# A minibinder against an OmpR-family response regulator

Our starting design was a helical minibinder of 92 residues, set against a copper resistance phosphate regulon response regulator from the OmpR family of two-component systems.

The target sequence: MKILIVEDQQRLGHFLERGLKEQAYTVTWLRSCAEARDALAESPYDVILLDLTLPDGDGIDLLHQWRKNGFNEPVLILSARNAVEDRIKGLDVGADDYLPKPFSFEELLARIRSLVRRHSAVKQAVLEHRGVRIDLMGHTVQVDGKGLDLTSREYALLEYFMQNPGRILTRTLISEKIWSSNYEIDTNLLDVYMSRLRAKLEGASGKQLFKTVRGVGYQLL

The starting binder: MSREELLRRILERQQRFFEEMLELAKEGAPPEEIERRFREFERWLLRYTSDEVIEYVFFVMLQRRPESEEERRAYDRVMDIAERLFERRRRR

Folding the sequences together gives this model.
């Protein structure tokens, strides 16, 4: 589980980073809008903790830009703004939950677990998109109701795309997710696996399901 | 009294105490005086609560945002002392 913290206060940010690492989370801590602006394009996160008061801008505007650019990672707002109007505004812009300051560390952990469960539960039962269906418990794949045999690597690729429908996934993002260490892996290996996955799924469905974005990566349509 | 009511009272007392420490720091009080008052507050907490609540009180202080350069300097002076006192209790 990977958490992004966007918080400019050094003492608080350090405490949060240490406390969440002790809970076995992988944590990235950034301190400004400028640092955080492109973070979601560079790496996926399971939960984002966003303080609204930042030295170089309002965290609401940062969240708005993320949602406008199609990033839908769960966001928990941390804020001293306790007015009902401020909470509604944050949720309307696209936050998943709002935690007013002051809060306890136990409250924070409970909200993180709730966000993780909600998003995991949606994806844990079944993923379905344009006739392709994955049963995550059984590790089985169907196309238009008919079972399809995939290798472990092909299944992992499909699951990743199915969790991000319509999103352009860069070669770097896919390679990091599937192979963990890109430095020693042939960059053409991704293209081989994508060709195999495409042949199996589009052959079974009779539809185009994947788009190659030349020079960038791939997209599940 | 309920746990919620106890925590609410502690939070209210913490807020008043912390404001007093920030004012003393702004007035140039020596660190020894601020530390002495923190030890008195800590003793008060321990009469009614546990180490768990002391950690919560410290975490609430961390969430305060200074609104000016003067307040930031006072906050840092107070928090340097608070961190030494409360972090030692958490190290195990």
């Amino acid at each position: 589980m990977k958490i992004l913290i966007v918080e400019d206060q050094q003492r608080l940010g350090h405490f949060l980073e240490r406390g969440l690492k002790e809970q076995a989370y992988t944590v990235t801590w950034l301190r400004s809008c400028a640092e955080a602006r492109d973070a979601l394009a560079e790496s996926p996160y399971d939960v984002i903790l966003l303080d609204l008061t930042l030295p170089d801008g309002d965290g609401i505007d940062l969240l708005h830009q993320w949602r406008k650019n199609g990033f839908n990672e769960p966001v928990l707002i941390l804020s001293a703004r306790n007015a009902v109007e401020d909470r509604i505004k944050g949720l309307d812009v696209g936050a998943d939950d709002y935690l007013p300051k002051p809060f306890s560390f136990e409250e924070l952990l409970a909200r993180i677990r709730s966000l993780v469960r909600r998003h995991s539960a949606v994806k844990q039962a079944v993923l379905e998109h344009r006739g392709v269906r994955i049963d995550l418990m059984g590790h089985t794949v169907q196309v238009d109701g008919k079972g399809l045999d995939l290798t472990s690597r092909e299944y992992a690729l499909l699951e990743y795309f199915m969790q991000n429908p319509g999103r352009i996934l860069t070669r770097t993002l896919i390679s990091e997710k599937i192979w963990s260490s890109n430095y020693e892996i042939d960059t053409n290996l991704l293209d081989v696996y994508m060709s195999r996955l495409r042949a199996k799924l589009e052959g079974a469905s009779g539809k185009q399901l994947f788009k190659t974005v030349r020079g960038v990566g791939y997209q599940l349509l | 009294m309920s746990r919620e009511e106890l925590l609410r009272r502690i939070l209210e007392r913490q807020q008043r105490f912390f404001e007093e420490m920030l004012e003393l720091a702004k007035e140039g009080a020596p660190p020894e005086e601020i530390e002495r008052r923190f030890r008195e507050f800590e003793r008060w907490l321990l009469r009614y609560t546990s180490d768990e609540v002391i950690e919560y009180v410290f975490f609430v202080m961390l969430q305060r945002r200074p609104e000016s350069e003067e307040e930031r300097r006072a906050y840092d002076r107070v928090m340097d002392i608070a961190e030494r006192l409360f972090e030692r209790r958490r190290r195990r």

The binder met the target through helix 3, helix 4 and the loop between them. From helix 3, Phe58, Phe59 and Leu62 gathered around the target's Phe15, while Gln63 reached its Phe103. From the loop, Arg65 pointed into a cluster of target acids. Helix 4 presented acidic side chains to the target's Arg11 and Arg18.

All the structures and binding effects you will meet here were computed, and none was measured in a laboratory. We will compare each mutant with the baseline, meaning the best design up to that point.

## The binder's loop and the target's Arg11

The first mutant combined Q63T and R65E. The binder's Gln63 had rested against the target's Leu12, Pro102 and Phe103, hydrogen-bonding to the backbone of Phe103. Arg65 had formed salt bridges with the target's Glu7, Asp8 and Asp51 and a hydrogen bond to the backbone of Thr53.

The pair was predicted to be severely damaging, and we kept the starting design. The binder could no longer be placed reliably, so there were no new contacts to read. Threonine may be too short to reach Phe103, and glutamate would probably be repelled by the acids, but we cannot divide the blame.

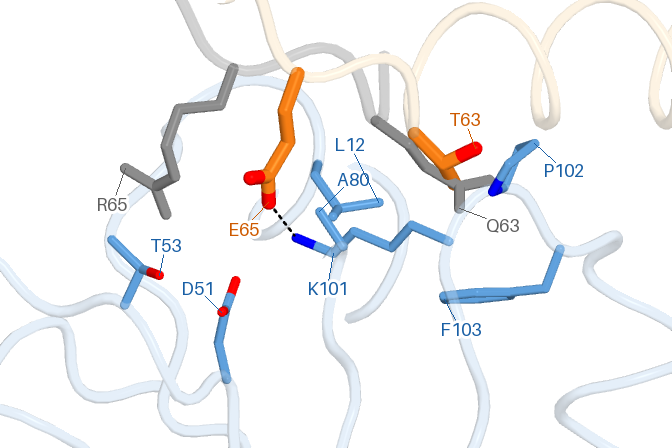
Q63T and R65E near the target's Leu12, Asp51, Thr53 and Phe103, with old side chains in gray, new ones in orange and target residues in blue. In every panel, a dashed line is a polar contact in that particular model; some don't hold up in repeat predictions, and the text doesn't count them.

Next came D80L in helix 4, where the aspartate had made a salt bridge with the target's Arg11. This was predicted to be tolerated, leaving the baseline unchanged. Leucine only grazed Arg11. The binder's Asp76 and Glu83 also paired with that arginine, which may have made this bridge dispensable.

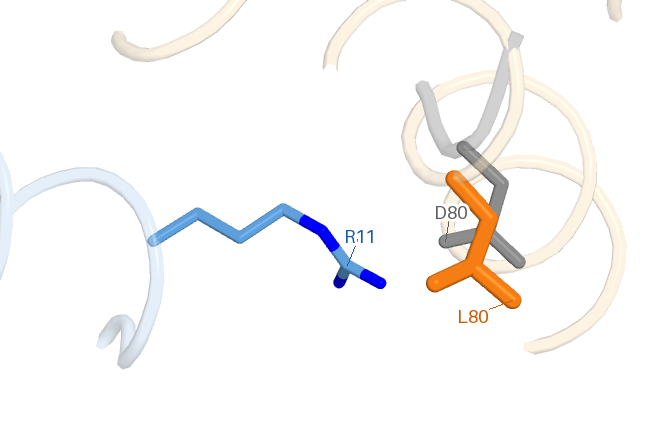
D80L beside the target's Arg11.

In the same helix, Y75W replaced a tyrosine that only brushed the target's Arg11. The prediction was again that the mutation was tolerated, and it was not adopted. Tryptophan lay more fully against Arg11, as a broad aromatic ring can, but the added contact brought no evident gain.

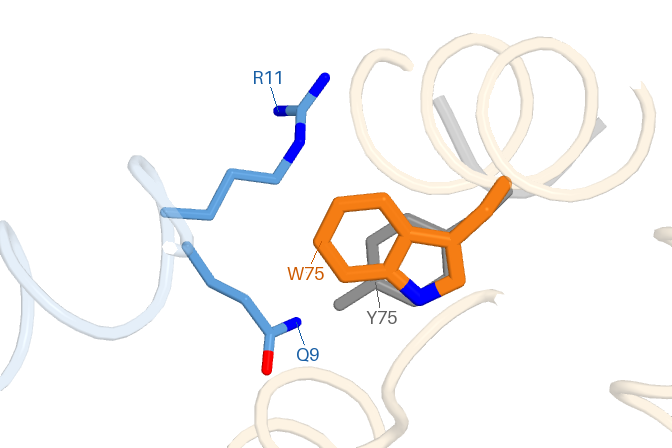
Y75W with the target's Gln9 and Arg11.

## Helix 3 around the target's Phe15

L62Y changed a helix 3 leucine that sat against the target's Arg11 and Phe15. It was predicted to be tolerated, so the baseline stood. Tyrosine kept those partners and reached Leu12, while the binder's Phe58 lost touch with Phe15. The larger ring may simply have traded one contact for another.

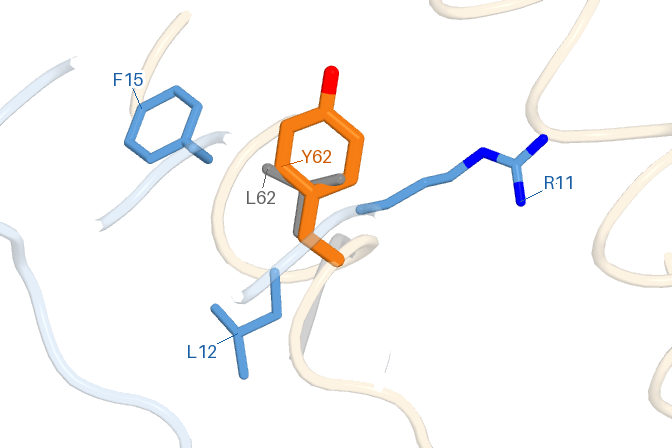
L62Y among the target's Arg11, Leu12 and Phe15.

We then had F58Y together with R89W. The binder's Phe58 had leaned on the target's Phe15, and Arg89, in helix 4, had no lasting contact with the target.

This mutant was predicted to be advantageous, and both mutations entered the baseline. Tyr58 still met Phe15, and Trp89 remained clear of the target. Elsewhere, the binder's Phe86 came against Phe15, while Asp76 and Glu83 lost some contact with Arg11. Helix 4 may have settled differently, though this mutant could not tell us which mutation mattered.

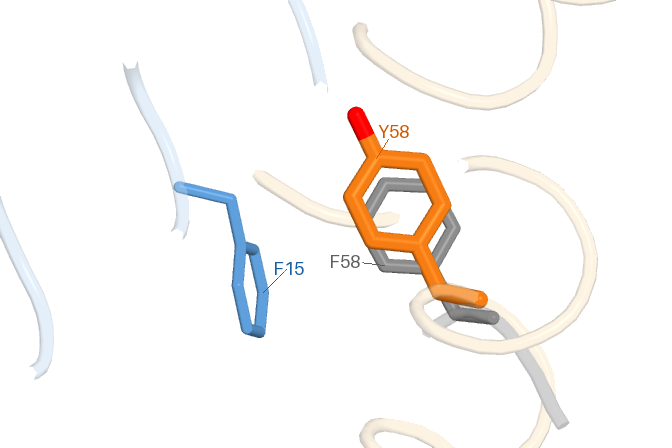
F58Y next to the target's Phe15.

F59M altered the middle of the hydrophobic patch, where the binder's phenylalanine had touched the target's Leu12, Phe15, Leu16, Phe103, Ser104 and Phe105. The mutation was predicted to be advantageous and was carried forward.

Methionine covered less ground, keeping Phe15, Phe103 and Ser104. However, the binder's Tyr56 now reached Phe103, and Arg65 recovered its salt bridge with Asp51, also coming near the like-charged Lys101. A flexible side chain may have let its neighbours sit better than a rigid ring did. Notice that a residue can touch less of the target while the design as a whole improves.

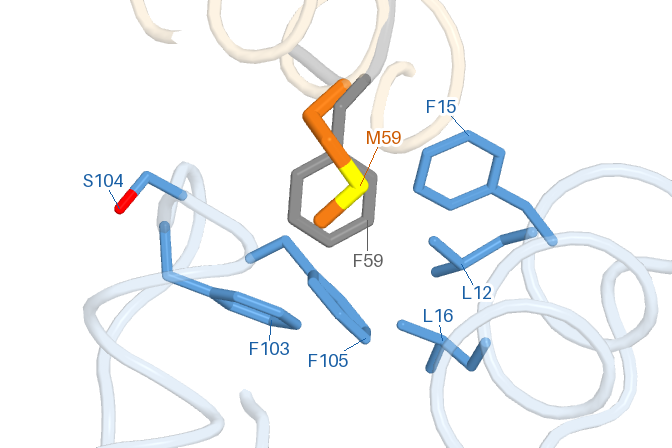
F59M with the target's Leu12, Phe15, Leu16, Phe103, Ser104 and Phe105.

## Charged contacts from helix 4 and the loop

The next mutant carried Y75L and E87A in helix 4. Tyr75 had skimmed the target's Arg11, and Glu87 had formed a salt bridge with its Arg18.

Together they were predicted to be damaging, and neither was kept. Both new side chains lacked steady target contacts. The binder's Arg90 replaced Phe86 against Phe15, and Asp76 lost a backbone hydrogen bond with Arg11, which the current baseline had regained. Losing the Arg18 bridge is a plausible cause, but so is the smaller side chain at position 75.

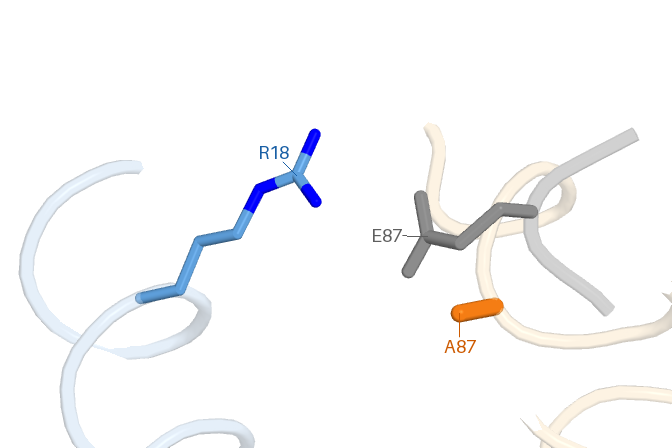
E87A opposite the target's Arg18.

R65Y was paired with E87I. In this baseline, the binder's Arg65 bridged to the target's Asp8 and Asp51, touched Gln9 and Thr53, and hydrogen-bonded to the Thr53 backbone. Glu87 still paired with Arg18.

The predicted effect was severely damaging, and the baseline held. Tyr65 retained only Gln9, and Ile87 found no steady partner. Charge pairing had vanished at separate parts of the interface, and either loss could have contributed.

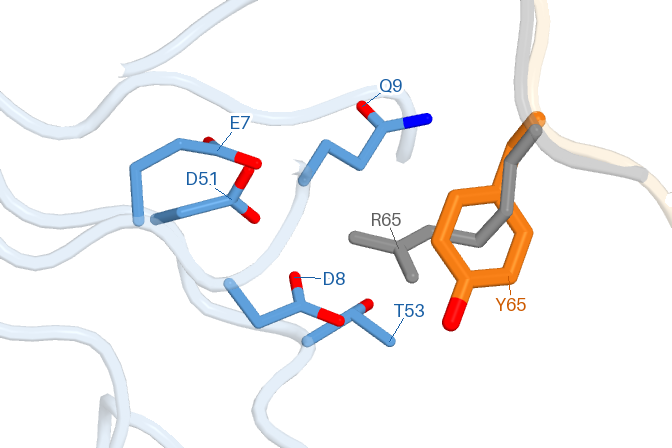
R65Y facing the target's Glu7, Asp8, Gln9, Asp51 and Thr53.

R65H then changed that same arginine, with its links to the target's acids and Thr53, on its own. It was predicted to be damaging and was set aside. Histidine made only glancing contact with Gln9, and the binder's Arg64 lost its backbone hydrogen bond to that residue, although Met59 gained Phe105. Histidine is shorter than arginine and usually uncharged. All the replacements here fit the inference that the acidic cluster needs a long, positive side chain.

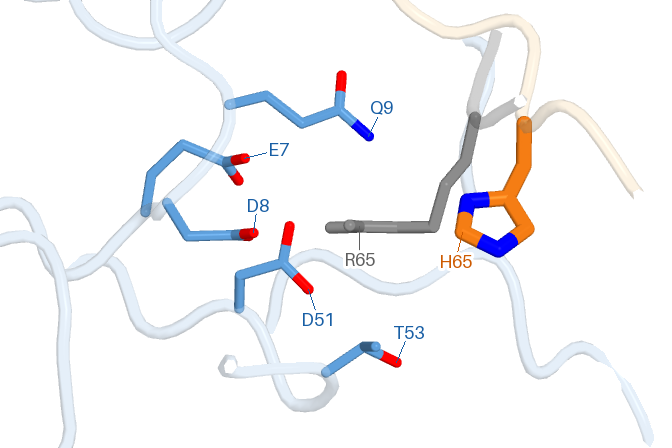
R65H with the target's Glu7, Asp8, Gln9, Asp51 and Thr53.

## Helix 3 against the target's Phe15 and Phe103

Y58F restored the original ring at a binder position where tyrosine lay against the target's Phe15. The reversal was predicted to be tolerated, and Tyr58 stayed in the baseline. Phenylalanine made the same contact, so the hydroxyl seemed to matter little. That hints that R89W contributed to the earlier gain, although it was never tried alone and position 59 had since changed.

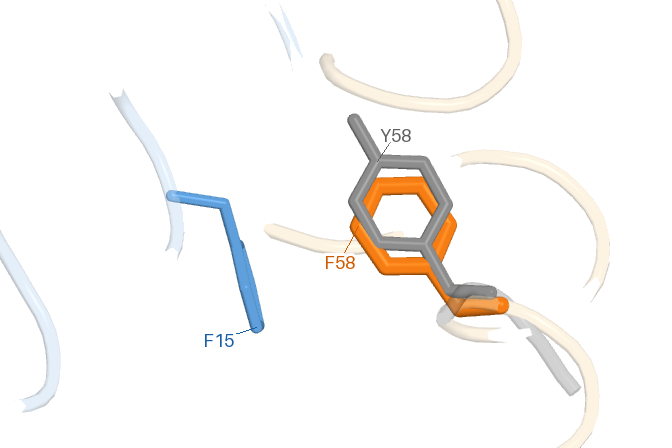
Y58F against the target's Phe15.

Q63F arrived with R90D. The binder's Gln63 had fitted against the target's Leu12, Lys101, Pro102 and Phe103, with its hydrogen bond to the Phe103 backbone. Arg90, in helix 4, had bridged to the target's Glu22 while lying near the like-charged Arg18.

This combination was predicted to be severely damaging and was dropped. Phe63 touched the same neighbours, but its ring could not make the hydrogen bond. Asp90 paired with Arg18, while the binder's Glu87 lost that partner and the Glu22 bridge disappeared. Met59 also reached Phe105. Filling the space at position 63 may not have been enough, though the charge reversal could also be responsible.

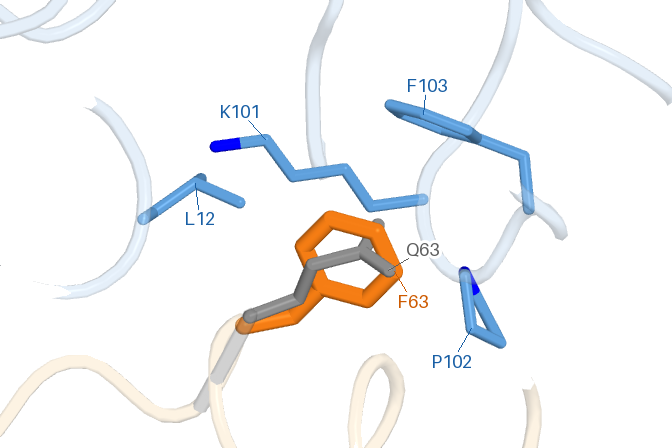
Q63F among the target's Leu12, Lys101, Pro102 and Phe103.

Q63I with R90Q changed the same positions, where glutamine had bonded to the target's Phe103 and arginine had paired with its Glu22. These mutations, too, were predicted to be severely damaging, and the baseline remained.

Ile63 kept Lys101 and Pro102 and made a backbone hydrogen bond with Gln9, but lost Leu12 and Phe103. Gln90 had no steady contact. The binder's Glu55 also left Phe15, and Arg65 no longer lay against Thr53. The Phe103 hydrogen bond looks important, but Gln63 was never changed alone, and both of these mutants also gave up the Glu22 bridge.

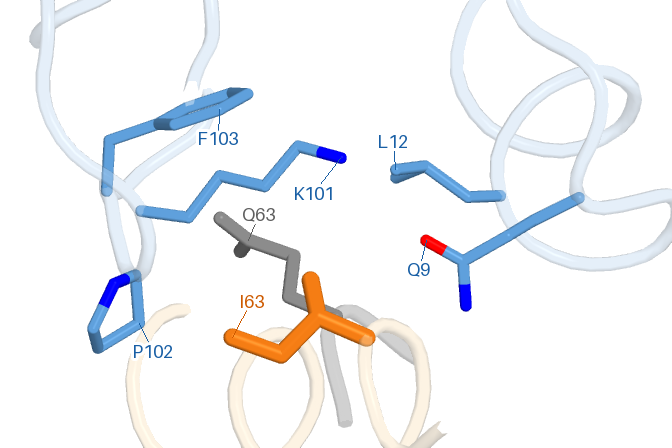
Q63I with the target's Gln9, Leu12, Lys101, Pro102 and Phe103.

## Along the binder's helices

M79D put an acid in helix 4, where methionine had lain along the target's Arg11. Alone, it was predicted to be severely damaging, and methionine stayed. Asp79 touched Arg11 without forming a salt bridge, and the binder's Asp76 lost its backbone hydrogen bond to that residue. We might infer that this spot needs nonpolar cover for the arginine, and that another charge among the binder's acids was poorly accommodated.

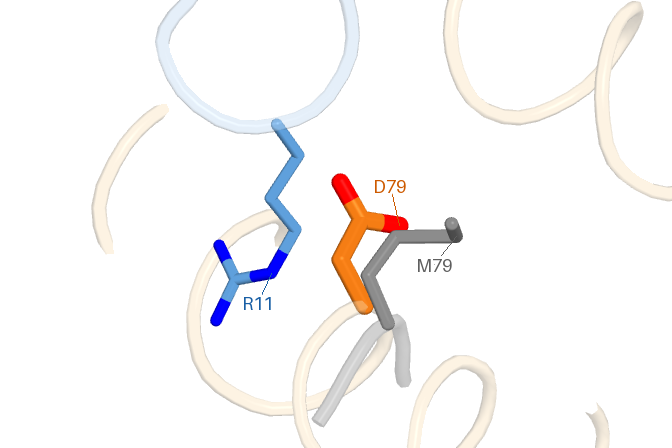
M79D beside the target's Arg11.

Y56I and M59P both fell in helix 3. Tyr56 had contacted the target's Phe103 and Ser104, and Met59 had contacted those residues and Phe15. The mutant was predicted to be severely damaging and went no further.

Ile56 lost steady contact, Pro59 held only Phe15, and the binder's Glu55 came away from Phe15. The shorter side chains probably left the target's loop uncovered. Proline, which lacks a backbone amide hydrogen, may also have distorted the helix.

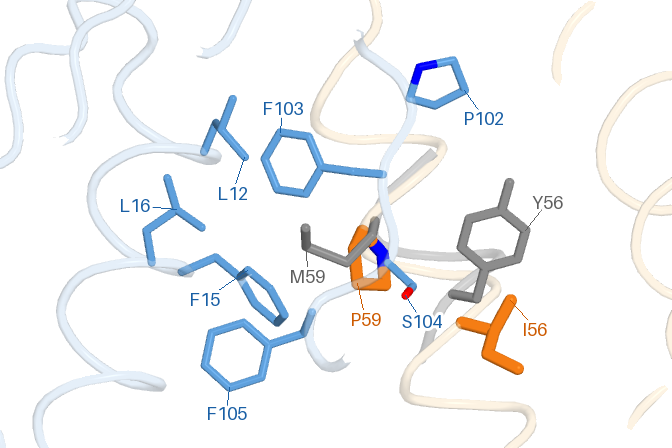
Y56I and M59P near the target's Phe15, Phe103, Ser104 and Phe105.

L62M and R64A sat where helix 3 enters the loop. Both original residues made backbone hydrogen bonds with the target's Gln9, and Leu62 also touched Arg11 and Phe15. For this pair the prediction was severely damaging, so neither was retained. Yet all those contacts survived, while the binder's Met59 gained Phe105 and Glu83 lay closer against Arg11. The contacts do not explain this result.

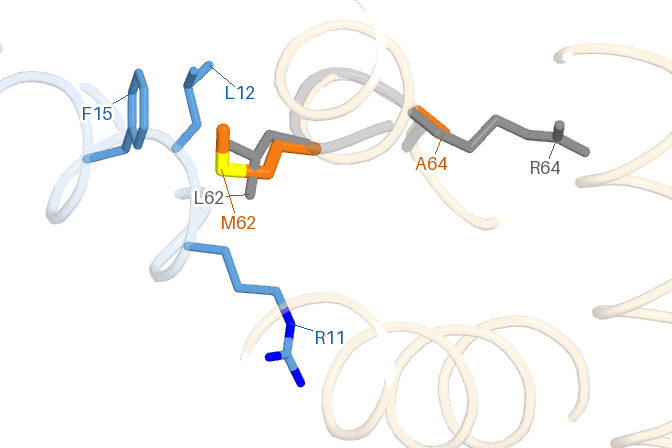
L62M and R64A with the target's Arg11, Leu12 and Phe15.

Y48N, in helix 2, came with E52R, in helix 3. Neither original side chain had a steady contact with the target. The mutant was predicted to be advantageous and became the baseline. Asn48 stayed off the target, while Arg52 formed a salt bridge with the target's Glu106. Turning a negative charge positive near that acid is a reasonable explanation, though we cannot exclude a contribution from Y48N.

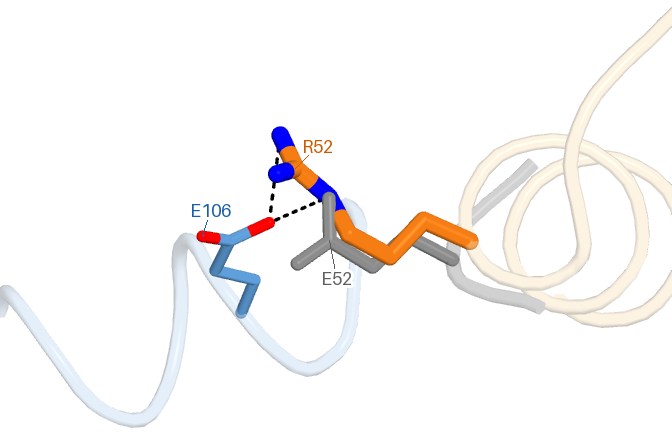
E52R beside the target's Glu106.

## The interface as a whole

That mutant was the best design overall, carrying Y48N, E52R, F58Y, F59M and R89W. Its interface was modelled with confidence, and the combined changes were predicted to be strongly advantageous relative to the start.

The final binder: MSREELLRRILERQQRFFEEMLELAKEGAPPEEIERRFREFERWLLRNTSDRVIEYVYMVMLQRRPESEEERRAYDRVMDIAERLFERWRRR

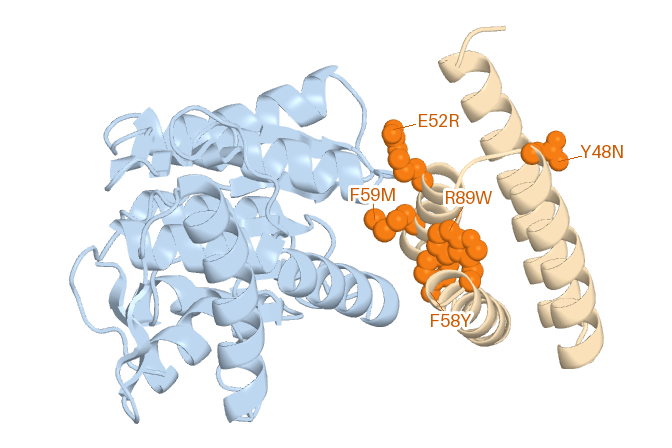
The final complex, with the target in pale blue, the binder in pale orange and side chains that differ from the start as orange spheres.

So what does this target want? Around its Phe15 and Phe103, the predictions favor a hydrophobic face on the binder, with flexible methionine at 59, either phenylalanine or tyrosine at 58, and probably a large ring at 56. They favor arginine at 65 for the acidic cluster and methionine over aspartate at 79, beside the target's Arg11. Extra bulk at 62 or 75 made little difference, and the acid at 80 was replaceable.

With less certainty, because these mutations came in pairs, they favor glutamine at 63 for the target's Phe103 backbone, along with charges matched at the edges: Arg52 to the target's Glu106, Glu87 to its Arg18, and Arg90 to its Glu22. They argue against removing the positive charge at 65, placing an acid at 79, introducing proline into helix 3, or changing Leu62 and Arg64 together, even when the modelled contacts look intact.